User: A tryptophan sits among leucines in the helical part of this site on RsfS, the bacterial ribosomal silencing factor. How does a minibinder engage it and the surrounding surface?

Target sequence: MNFRNLAKECAGLALTKKAKEILILDIRKLTSITDYFVICNGRSNIHVETIAESIVSKLKGKGIRPLHIEGEKQAQWLLIDYVGVIVHVFYEPTRKFYGLEKLWVEGKKVKFQEGKRKKPKRSSKL

Starting binder: SEEREIRKLARAYVRAGVTNLSPEELFEIMLDAYREVRRVRRSERRAVVREAVREIKRKGGVENERLIERQMRLLFRRLVRAQ

Modelled complex:
Amino acid sequence: MNFRNLAKECAGLALTKKAKEILILDIRKLTSITDYFVICNGRSNIHVETIAESIVSKLKGKGIRPLHIEGEKQAQWLLIDYVGVIVHVFYEPTRKFYGLEKLWVEGKKVKFQEGKRKKPKRSSKL
Amino acid sequence: SEEREIRKLARAYVRAGVTNLSPEELFEIMLDAYREVRRVRRSERRAVVREAVREIKRKGGVENERLIERQMRLLFRRLVRAQ
């Protein structure tokens, strides 16, 4: 399993559900907790649930199931453990309160899909 | 090693300012908790971590108990599985 690609896929799925502030951290050099964190926001508890459900449902269709899910009841900090990738879906104020990424500030940010949305280049030969 | 991994997490907590304990004090509490996690039944492991967080809070305060608890549980689960 390529966990870097799985992390990018999770981030892409979150983006398709309009998650905000999507961040992938490579923490392999910092801890044995996991290889990658994917961190993002929903605008409401329902939106957090929708983002998480979309990720779980889509990956299940590919035969990829989470080891563990936490925080489903309150949907303020929903954690999905895919072993080498842990997905954190926060209600936005809850993310600011905990500051999870500040704990792992030395983690390397991983680019995903953002570079592929480049607009067609217009040549200005007027 | 397991001790090195626990020490790395303890340093991350202190660097992030989530407790006023020194890295050494925090490492000792977390290492004791990890050793107890290895001794008890799986159903008791959550309670062991929660008691360790209470000790951290008593000795040096904790701004974000759930943050600390979740990261410890994640790390300890990985370390136990690696045995």

Reply: Everything said here about structure and binding comes from computed predictions, with nothing measured. That tryptophan is the target's Trp104, near its Leu100 and Leu103. The site also spans a loop carrying Ser32 and Ile33, and strands bearing Trp77, Leu79, Ile86 and the acidic Glu70 and Asp81. The binder approaches mainly with helices 1 and 4. Each mutant is compared with the baseline, the best design up to that point.

User: What does R70N do in the binder's helix 4?

Reply: It is expected to enhance affinity, and it becomes the baseline. The binder's Arg70 forms a salt bridge with the target's Glu70, hydrogen-bonds to the backbone of target Trp77, and lies against that residue and Leu79. Asparagine keeps only the Trp77 packing, while binder Gln71 gains contact with target Ile33. A shorter side chain may let the helix settle better, though the contacts alone hardly explain the gain.

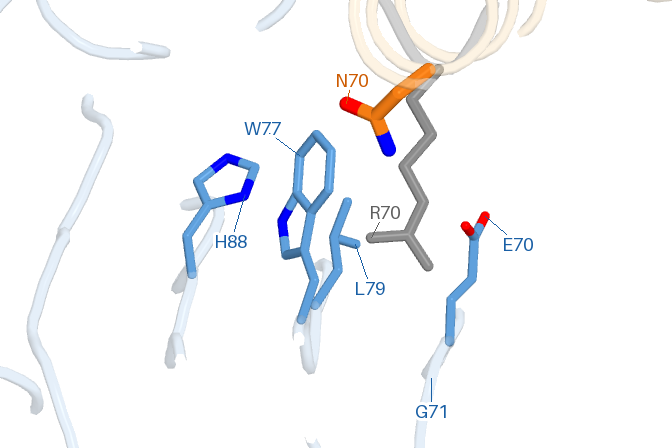
R70N near target Glu70, Trp77 and Leu79, with the old side chain gray, the new one orange and target residues blue. Only one of the repeated predictions is pictured each time, with dashes for its possible hydrogen bonds; the text goes by what most predictions agree on, which may be fewer bonds.

User: What about E5L in helix 1 with R66Q in helix 4?

Reply: The calculation strongly disfavors the pair and finds no reliable bound arrangement, so the baseline stays. Binder Glu5 normally hydrogen-bonds to the side chain and backbone of target Ser32, which a leucine side chain cannot do. That is a plausible cause, but Arg66, resting on target Tyr98, changes too.

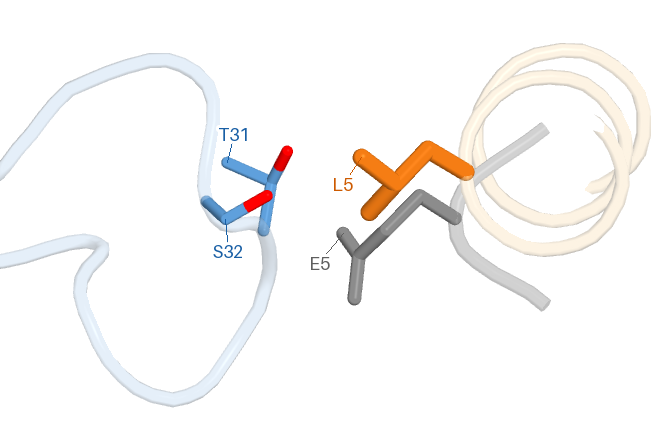
E5L beside target Thr31 and Ser32.

User: And R77S, further along helix 4?

Reply: The predicted effect is neutral, and the change is not kept. Binder Arg77 lies against target His68 and forms salt bridges with Glu70 and Asp81, whereas serine makes no lasting contact. Binder Arg46 picks up a bridge to target Glu70, which may compensate.

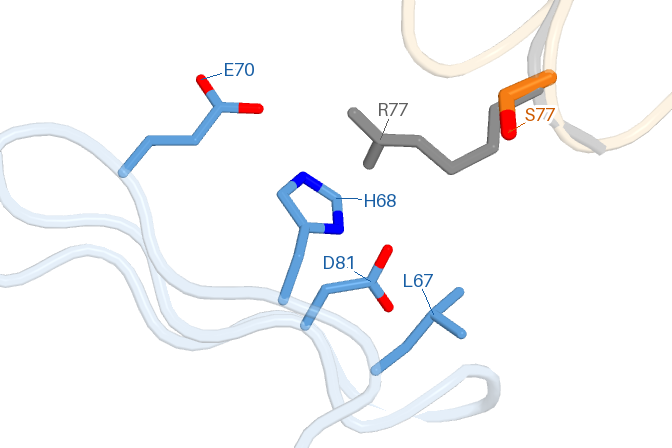
R77S with target His68, Glu70 and Asp81.

User: How do R58K, N70I and L74T fare together?

Reply: This mutant is expected to be a much weaker binder and is set aside. Position 58, in helix 3, stays off the target, and position 70 touches target Trp77 either way. Binder Leu74, however, spans the target's Ile33, Leu79 and Ile86, while the smaller, more polar threonine reaches only Ile33. Binder Gln71 also loses its hydrogen bond to target Trp104. Poorer filling of the hydrophobic patch is a likely cause, though no change is isolated.

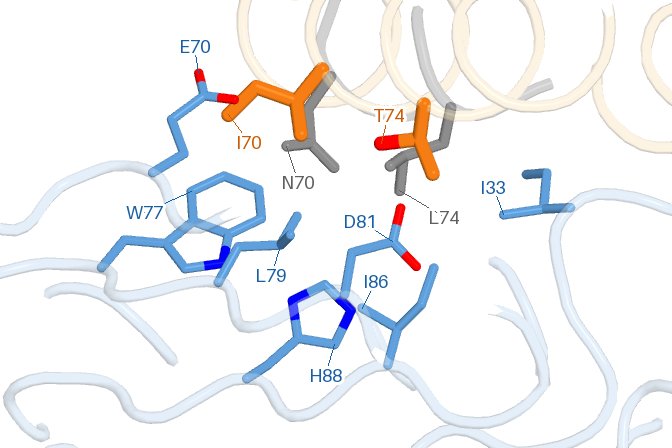
L74T and N70I with target Ile33, Trp77, Leu79 and Ile86.

User: What happens with R78M, near the end of helix 4?

Reply: It is expected to reduce affinity sharply, leaving the baseline in place. Binder Arg78 hydrogen-bonds to the backbone of target Ile33 and Val83 and pairs with Asp81. Methionine merely rests on Ile33, and binder Gln71 and Leu74 lose contact with that residue. A charged hydrogen-bond donor seems to secure this end of the helix.

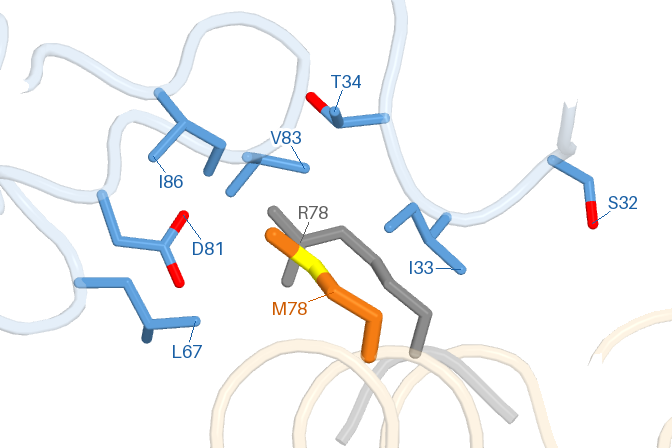
R78M among target Ile33, Asp81 and Val83.

User: What about V18Q, in the loop after helix 1, with R66E?

Reply: The pair is favored by the calculation and becomes the baseline. Neither residue at 18 has steady contact with the target. Glu66 lies against target Tyr98 as arginine does, and binder Asn64 loses a hydrogen bond to the Tyr98 backbone. These contacts do not account for the gain, and neither change can be credited alone.

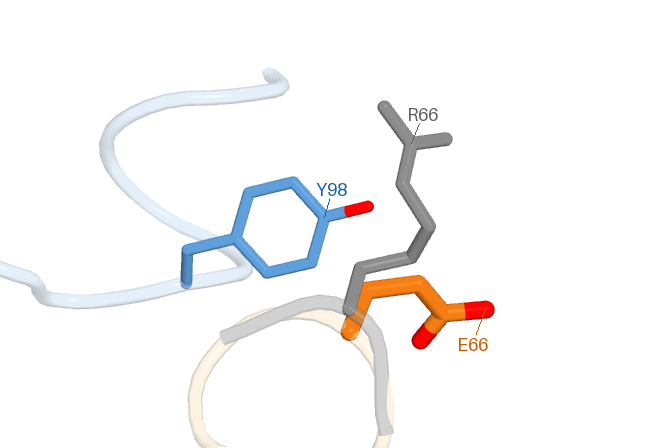
R66E next to target Tyr98.

User: Does L74I make a difference in helix 4?

Reply: The predicted effect is strongly negative, so leucine stays. Isoleucine still meets the target's Leu79 and Ile86 but misses Ile33, and a new bridge from binder Arg46 to target Glu70 does not make up the loss. The two side chains are equally large and hydrophobic, so shape probably matters. Isoleucine, like threonine, branches close to the backbone, which alters its reach and suits a helix less well.

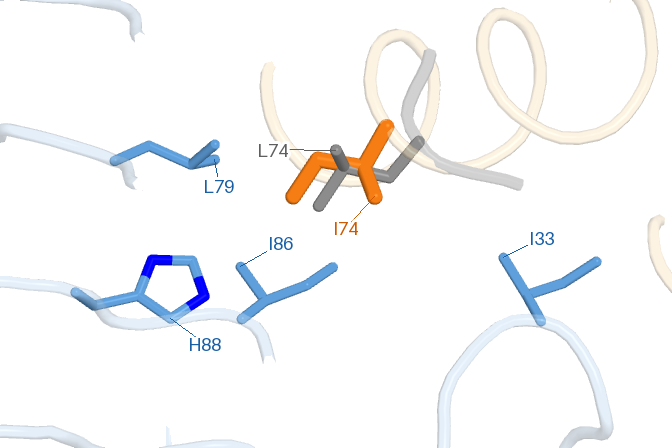
L74I with target Ile33, Leu79 and Ile86.

User: And I68M, in the same helix?

Reply: Predicted affinity is essentially unchanged, and so is the baseline. Neither isoleucine nor methionine holds a contact with the target, which fits a position outside the interface.

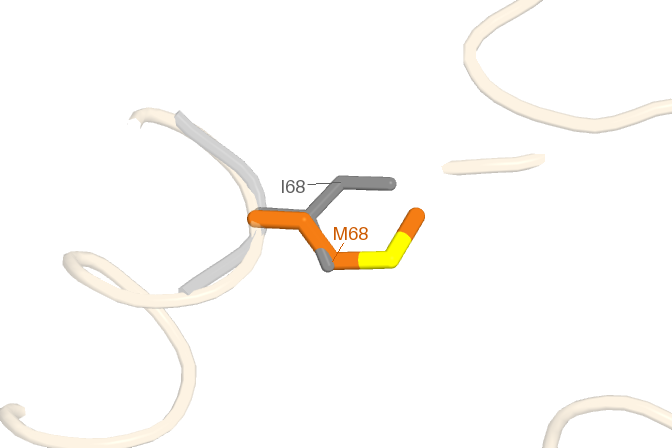
I68M, with no target residue close enough to be drawn.

User: What comes of combining A12I, F27A and R45H?

Reply: The mutant is expected to be a stronger binder, and all three changes carry forward. In helix 1, Ala12 only grazes the target's Leu103 and Trp104, whereas isoleucine sits against both, although binder Gln71 gives up its Leu103 contact. Positions 27 and 45, in helices 2 and 3, remain off the target. Fuller hydrophobic packing at 12 is the natural inference, but the other changes may contribute.

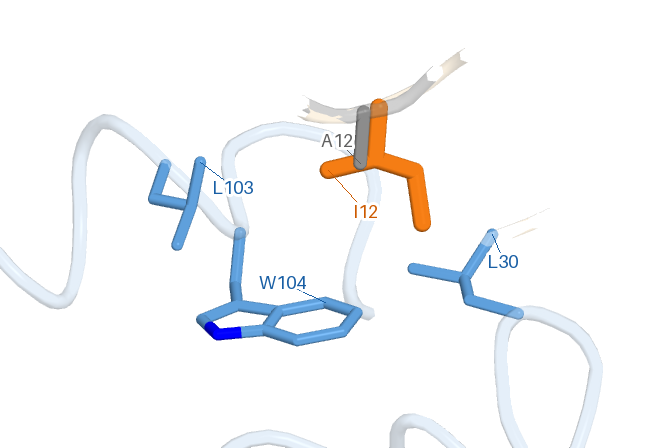
A12I near target Leu30, Leu103 and Trp104.

User: What does R78K do?

Reply: The calculation is indifferent to it, so arginine stays. In this baseline, Arg78 hydrogen-bonds to the backbone of target Ile33 and Val83, and lysine bonds to the Ser32 backbone instead. Set beside methionine, this suggests that a positive donor matters more than its exact partner.

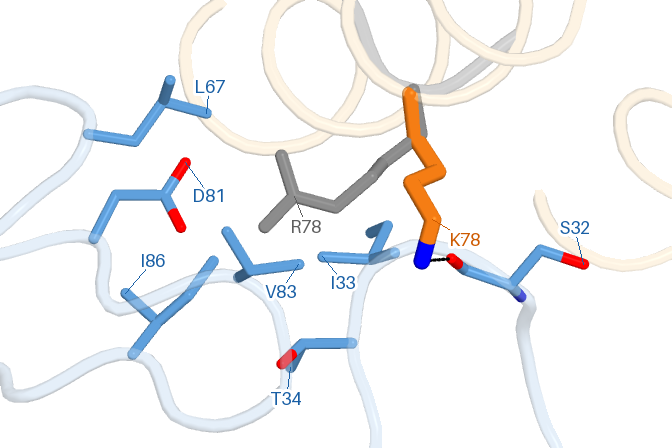
R78K with target Ser32, Ile33 and Val83.

User: How about R15Q in helix 1?

Reply: No real shift in affinity is expected, and it is not adopted. Binder Arg15 forms a salt bridge with target Glu106, while glutamine has no steady partner. The bridge appears dispensable, perhaps because water competes well for charges at an interface's edge.

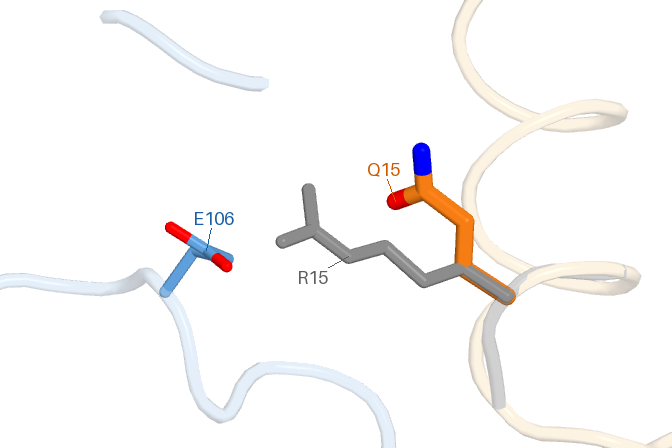
R15Q beside target Glu106.

User: And Y13F, nearby?

Reply: Its predicted effect is negligible, so the baseline holds. Either ring lies against target Leu103, and binder Gln71 regains contact with that leucine in the mutant. The tyrosine hydroxyl seems to add little.

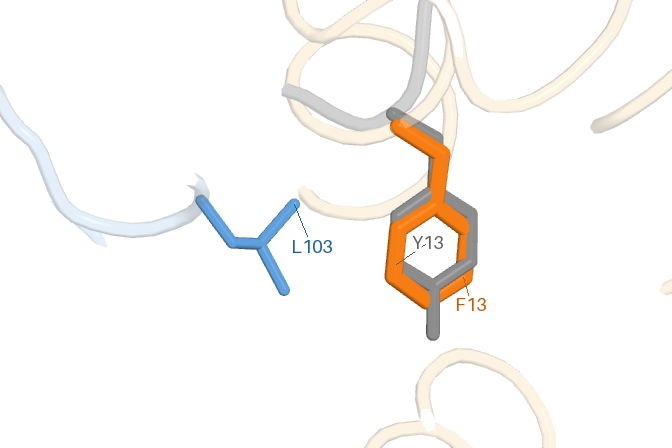
Y13F next to target Leu103.

User: What if helix 4 takes L67W, Q71W and R78L?

Reply: The set is heavily disfavored by the calculation and is dropped. Binder Leu67 nestles among the target's Tyr98, Leu100 and Leu103, and tryptophan there loses Leu100. Trp71 touches target Trp77, Leu100, Leu103 and Trp104 but lacks glutamine's hydrogen bond to Trp104. Leu78 trades backbone hydrogen bonds for packing on target Ile33, much as methionine does. That could explain a good deal, so the tryptophans cannot be judged separately.

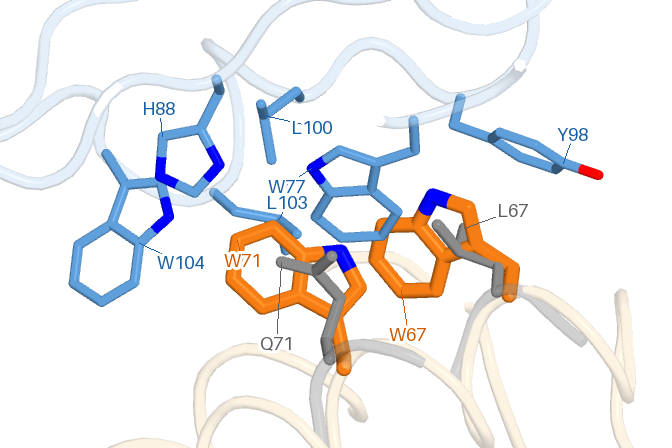
Q71W and L67W near target Trp77, Tyr98, Leu100, Leu103 and Trp104, with the old binder laid onto the new pose.

User: What about R15E, L67Y and L74I?

Reply: They are expected to reduce affinity greatly, with no dependable placement on the target, and none is kept. L74I is already strongly unfavorable alone. Glu15 would also put a like charge near target Glu106, and tyrosine might crowd the space binder Leu67 fills, but both ideas remain conjecture.

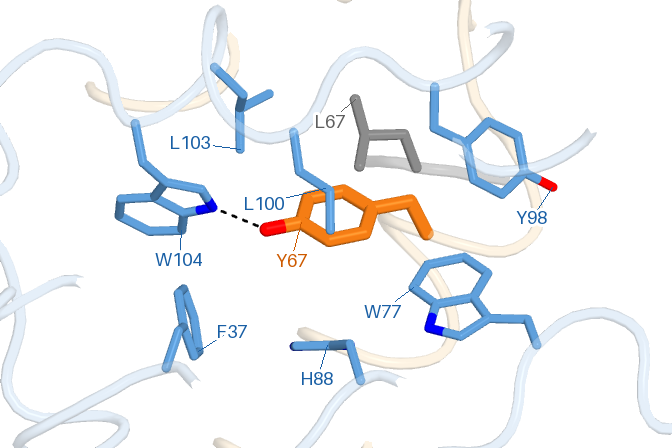
L67Y among target Trp77, Tyr98, Leu100 and Leu103.

User: How does L67E do alongside R77Q?

Reply: This mutant is expected to be a far weaker binder, so the baseline stands. Binder Glu67 keeps target Tyr98 and Leu100 and reaches Trp77, but loses Leu103. Binder Gln71 lets go of target Leu100 and Trp104, and Gln77 lacks arginine's salt bridges. Since serine is tolerated at 77, the likelier cause is a charge placed in hydrophobic surroundings at 67.

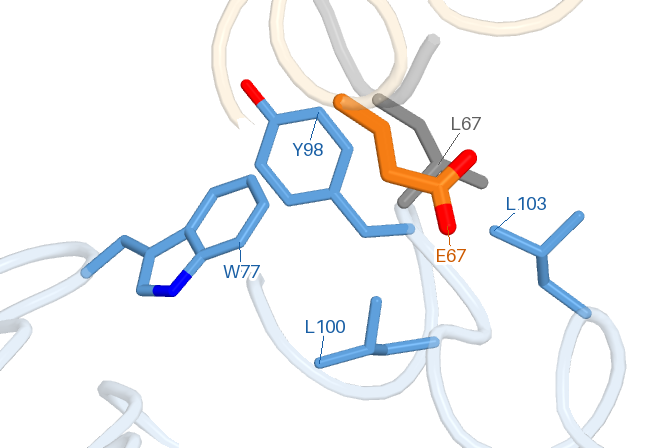
L67E with target Trp77, Tyr98, Leu100 and Leu103.

User: What do K8M and L9F do in helix 1?

Reply: Their predicted effect is negative, and they are left out. Lys8 only brushes the target's loop, whereas methionine settles on its Leu30. Phe9 keeps leucine's contact with target Trp104 and adds Ile33. Yet binder Glu5, Ile12 and Leu67 lose packing against target Ser32, Leu103 and Tyr98, respectively. The added bulk may nudge the binder out of its fit.

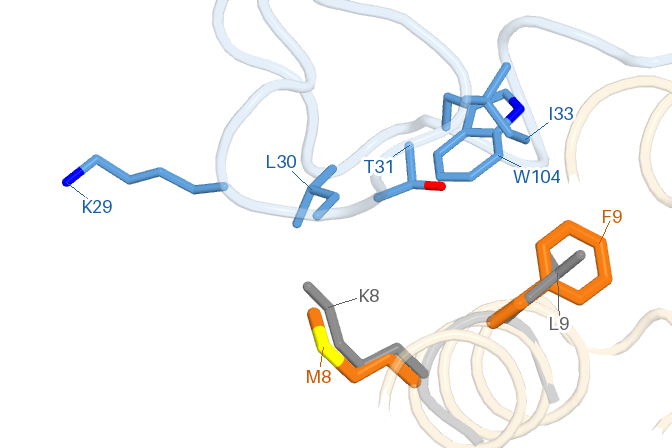
K8M and L9F near target Leu30, Ile33 and Trp104.

User: And Y13D in helix 1 with L75K in helix 4?

Reply: The calculation strongly disfavors them and cannot place the binder with confidence, so neither carries forward. In the baseline, Tyr13 covers target Leu103, and Leu75 lies against target Ser32 and Ile33. Both changes put charge where there is nonpolar packing, and either could be responsible.

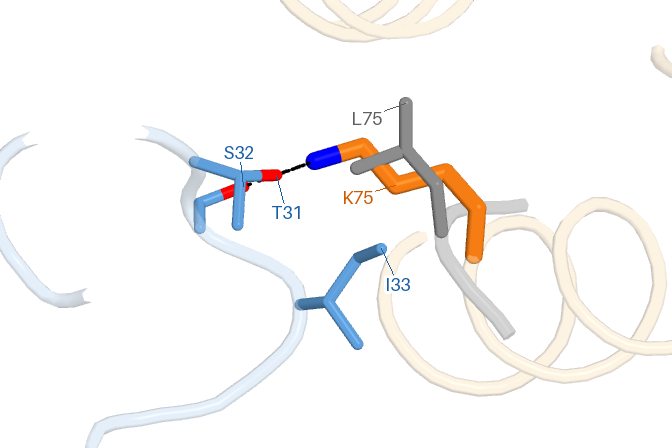
L75K beside target Thr31, Ser32 and Ile33.

User: What about A16L in helix 1 with E66L?

Reply: The pair is expected to reduce affinity and is not retained. Leu16 keeps alanine's contact with target Leu103 and adds Lys102, while binder Gln71 shifts from target Leu100 to Leu103. Leu66 still touches target Tyr98 but cannot make the hydrogen bond glutamate forms with it in this baseline. That loss, or crowding at 16, may be the reason.

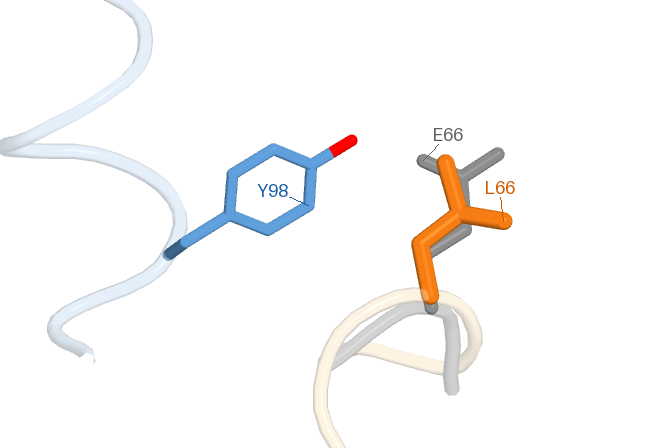
E66L next to target Tyr98.

User: Which design comes out best overall, and what does this target want?

Reply: The best carries A12I, V18Q, F27A, R45H, R66E and R70N. It is expected to be a much stronger binder than the start, and its interface is modelled with confidence.

Final binder: SEEREIRKLARIYVRAGQTNLSPEELAEIMLDAYREVRRVRRSEHRAVVREAVREIKRKGGVENEELIENQMRLLFRRLVRAQ

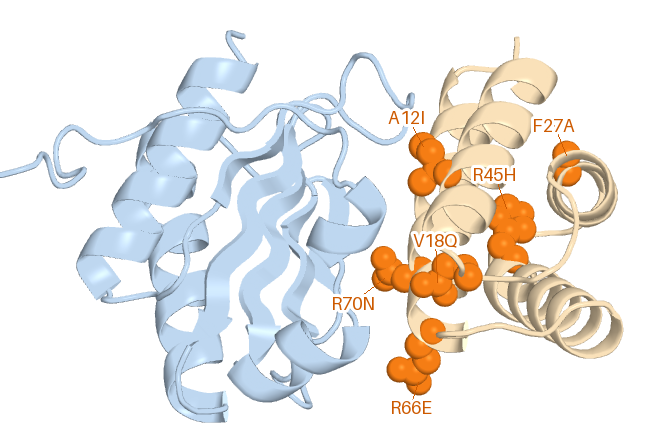
The whole final complex, with the target pale blue, the binder pale orange and side chains that differ from the start as orange spheres.

The predictions favor well-fitted hydrophobic packing flanked by hydrogen bonds. The clearest preferences are in the binder's helix 4: leucine at 74 across the target's Ile33, Leu79 and Ile86, arginine or lysine at 78 for the target's loop backbone, and asparagine over arginine at 70, beside target Trp77.

With less certainty, since the evidence comes from combined changes, they favor binder Leu9, Ile12, an aromatic residue at 13 and Leu67 around the target's Leu100, Leu103 and Trp104, with Leu75 against its Ile33. The same caution applies to the hydrogen bonds from binder Glu5, Glu66 and Gln71 to target Ser32, Tyr98 and Trp104, respectively. The salt bridges from binder positions 15 and 77 each appear optional.

The calculations argue against branching near the backbone at binder position 74 and nonpolar side chains at 78. More tentatively, they disfavor charges at 13, 67 or 75 and extra bulk at 9, 16, 67 or 71, even when it brings new contacts.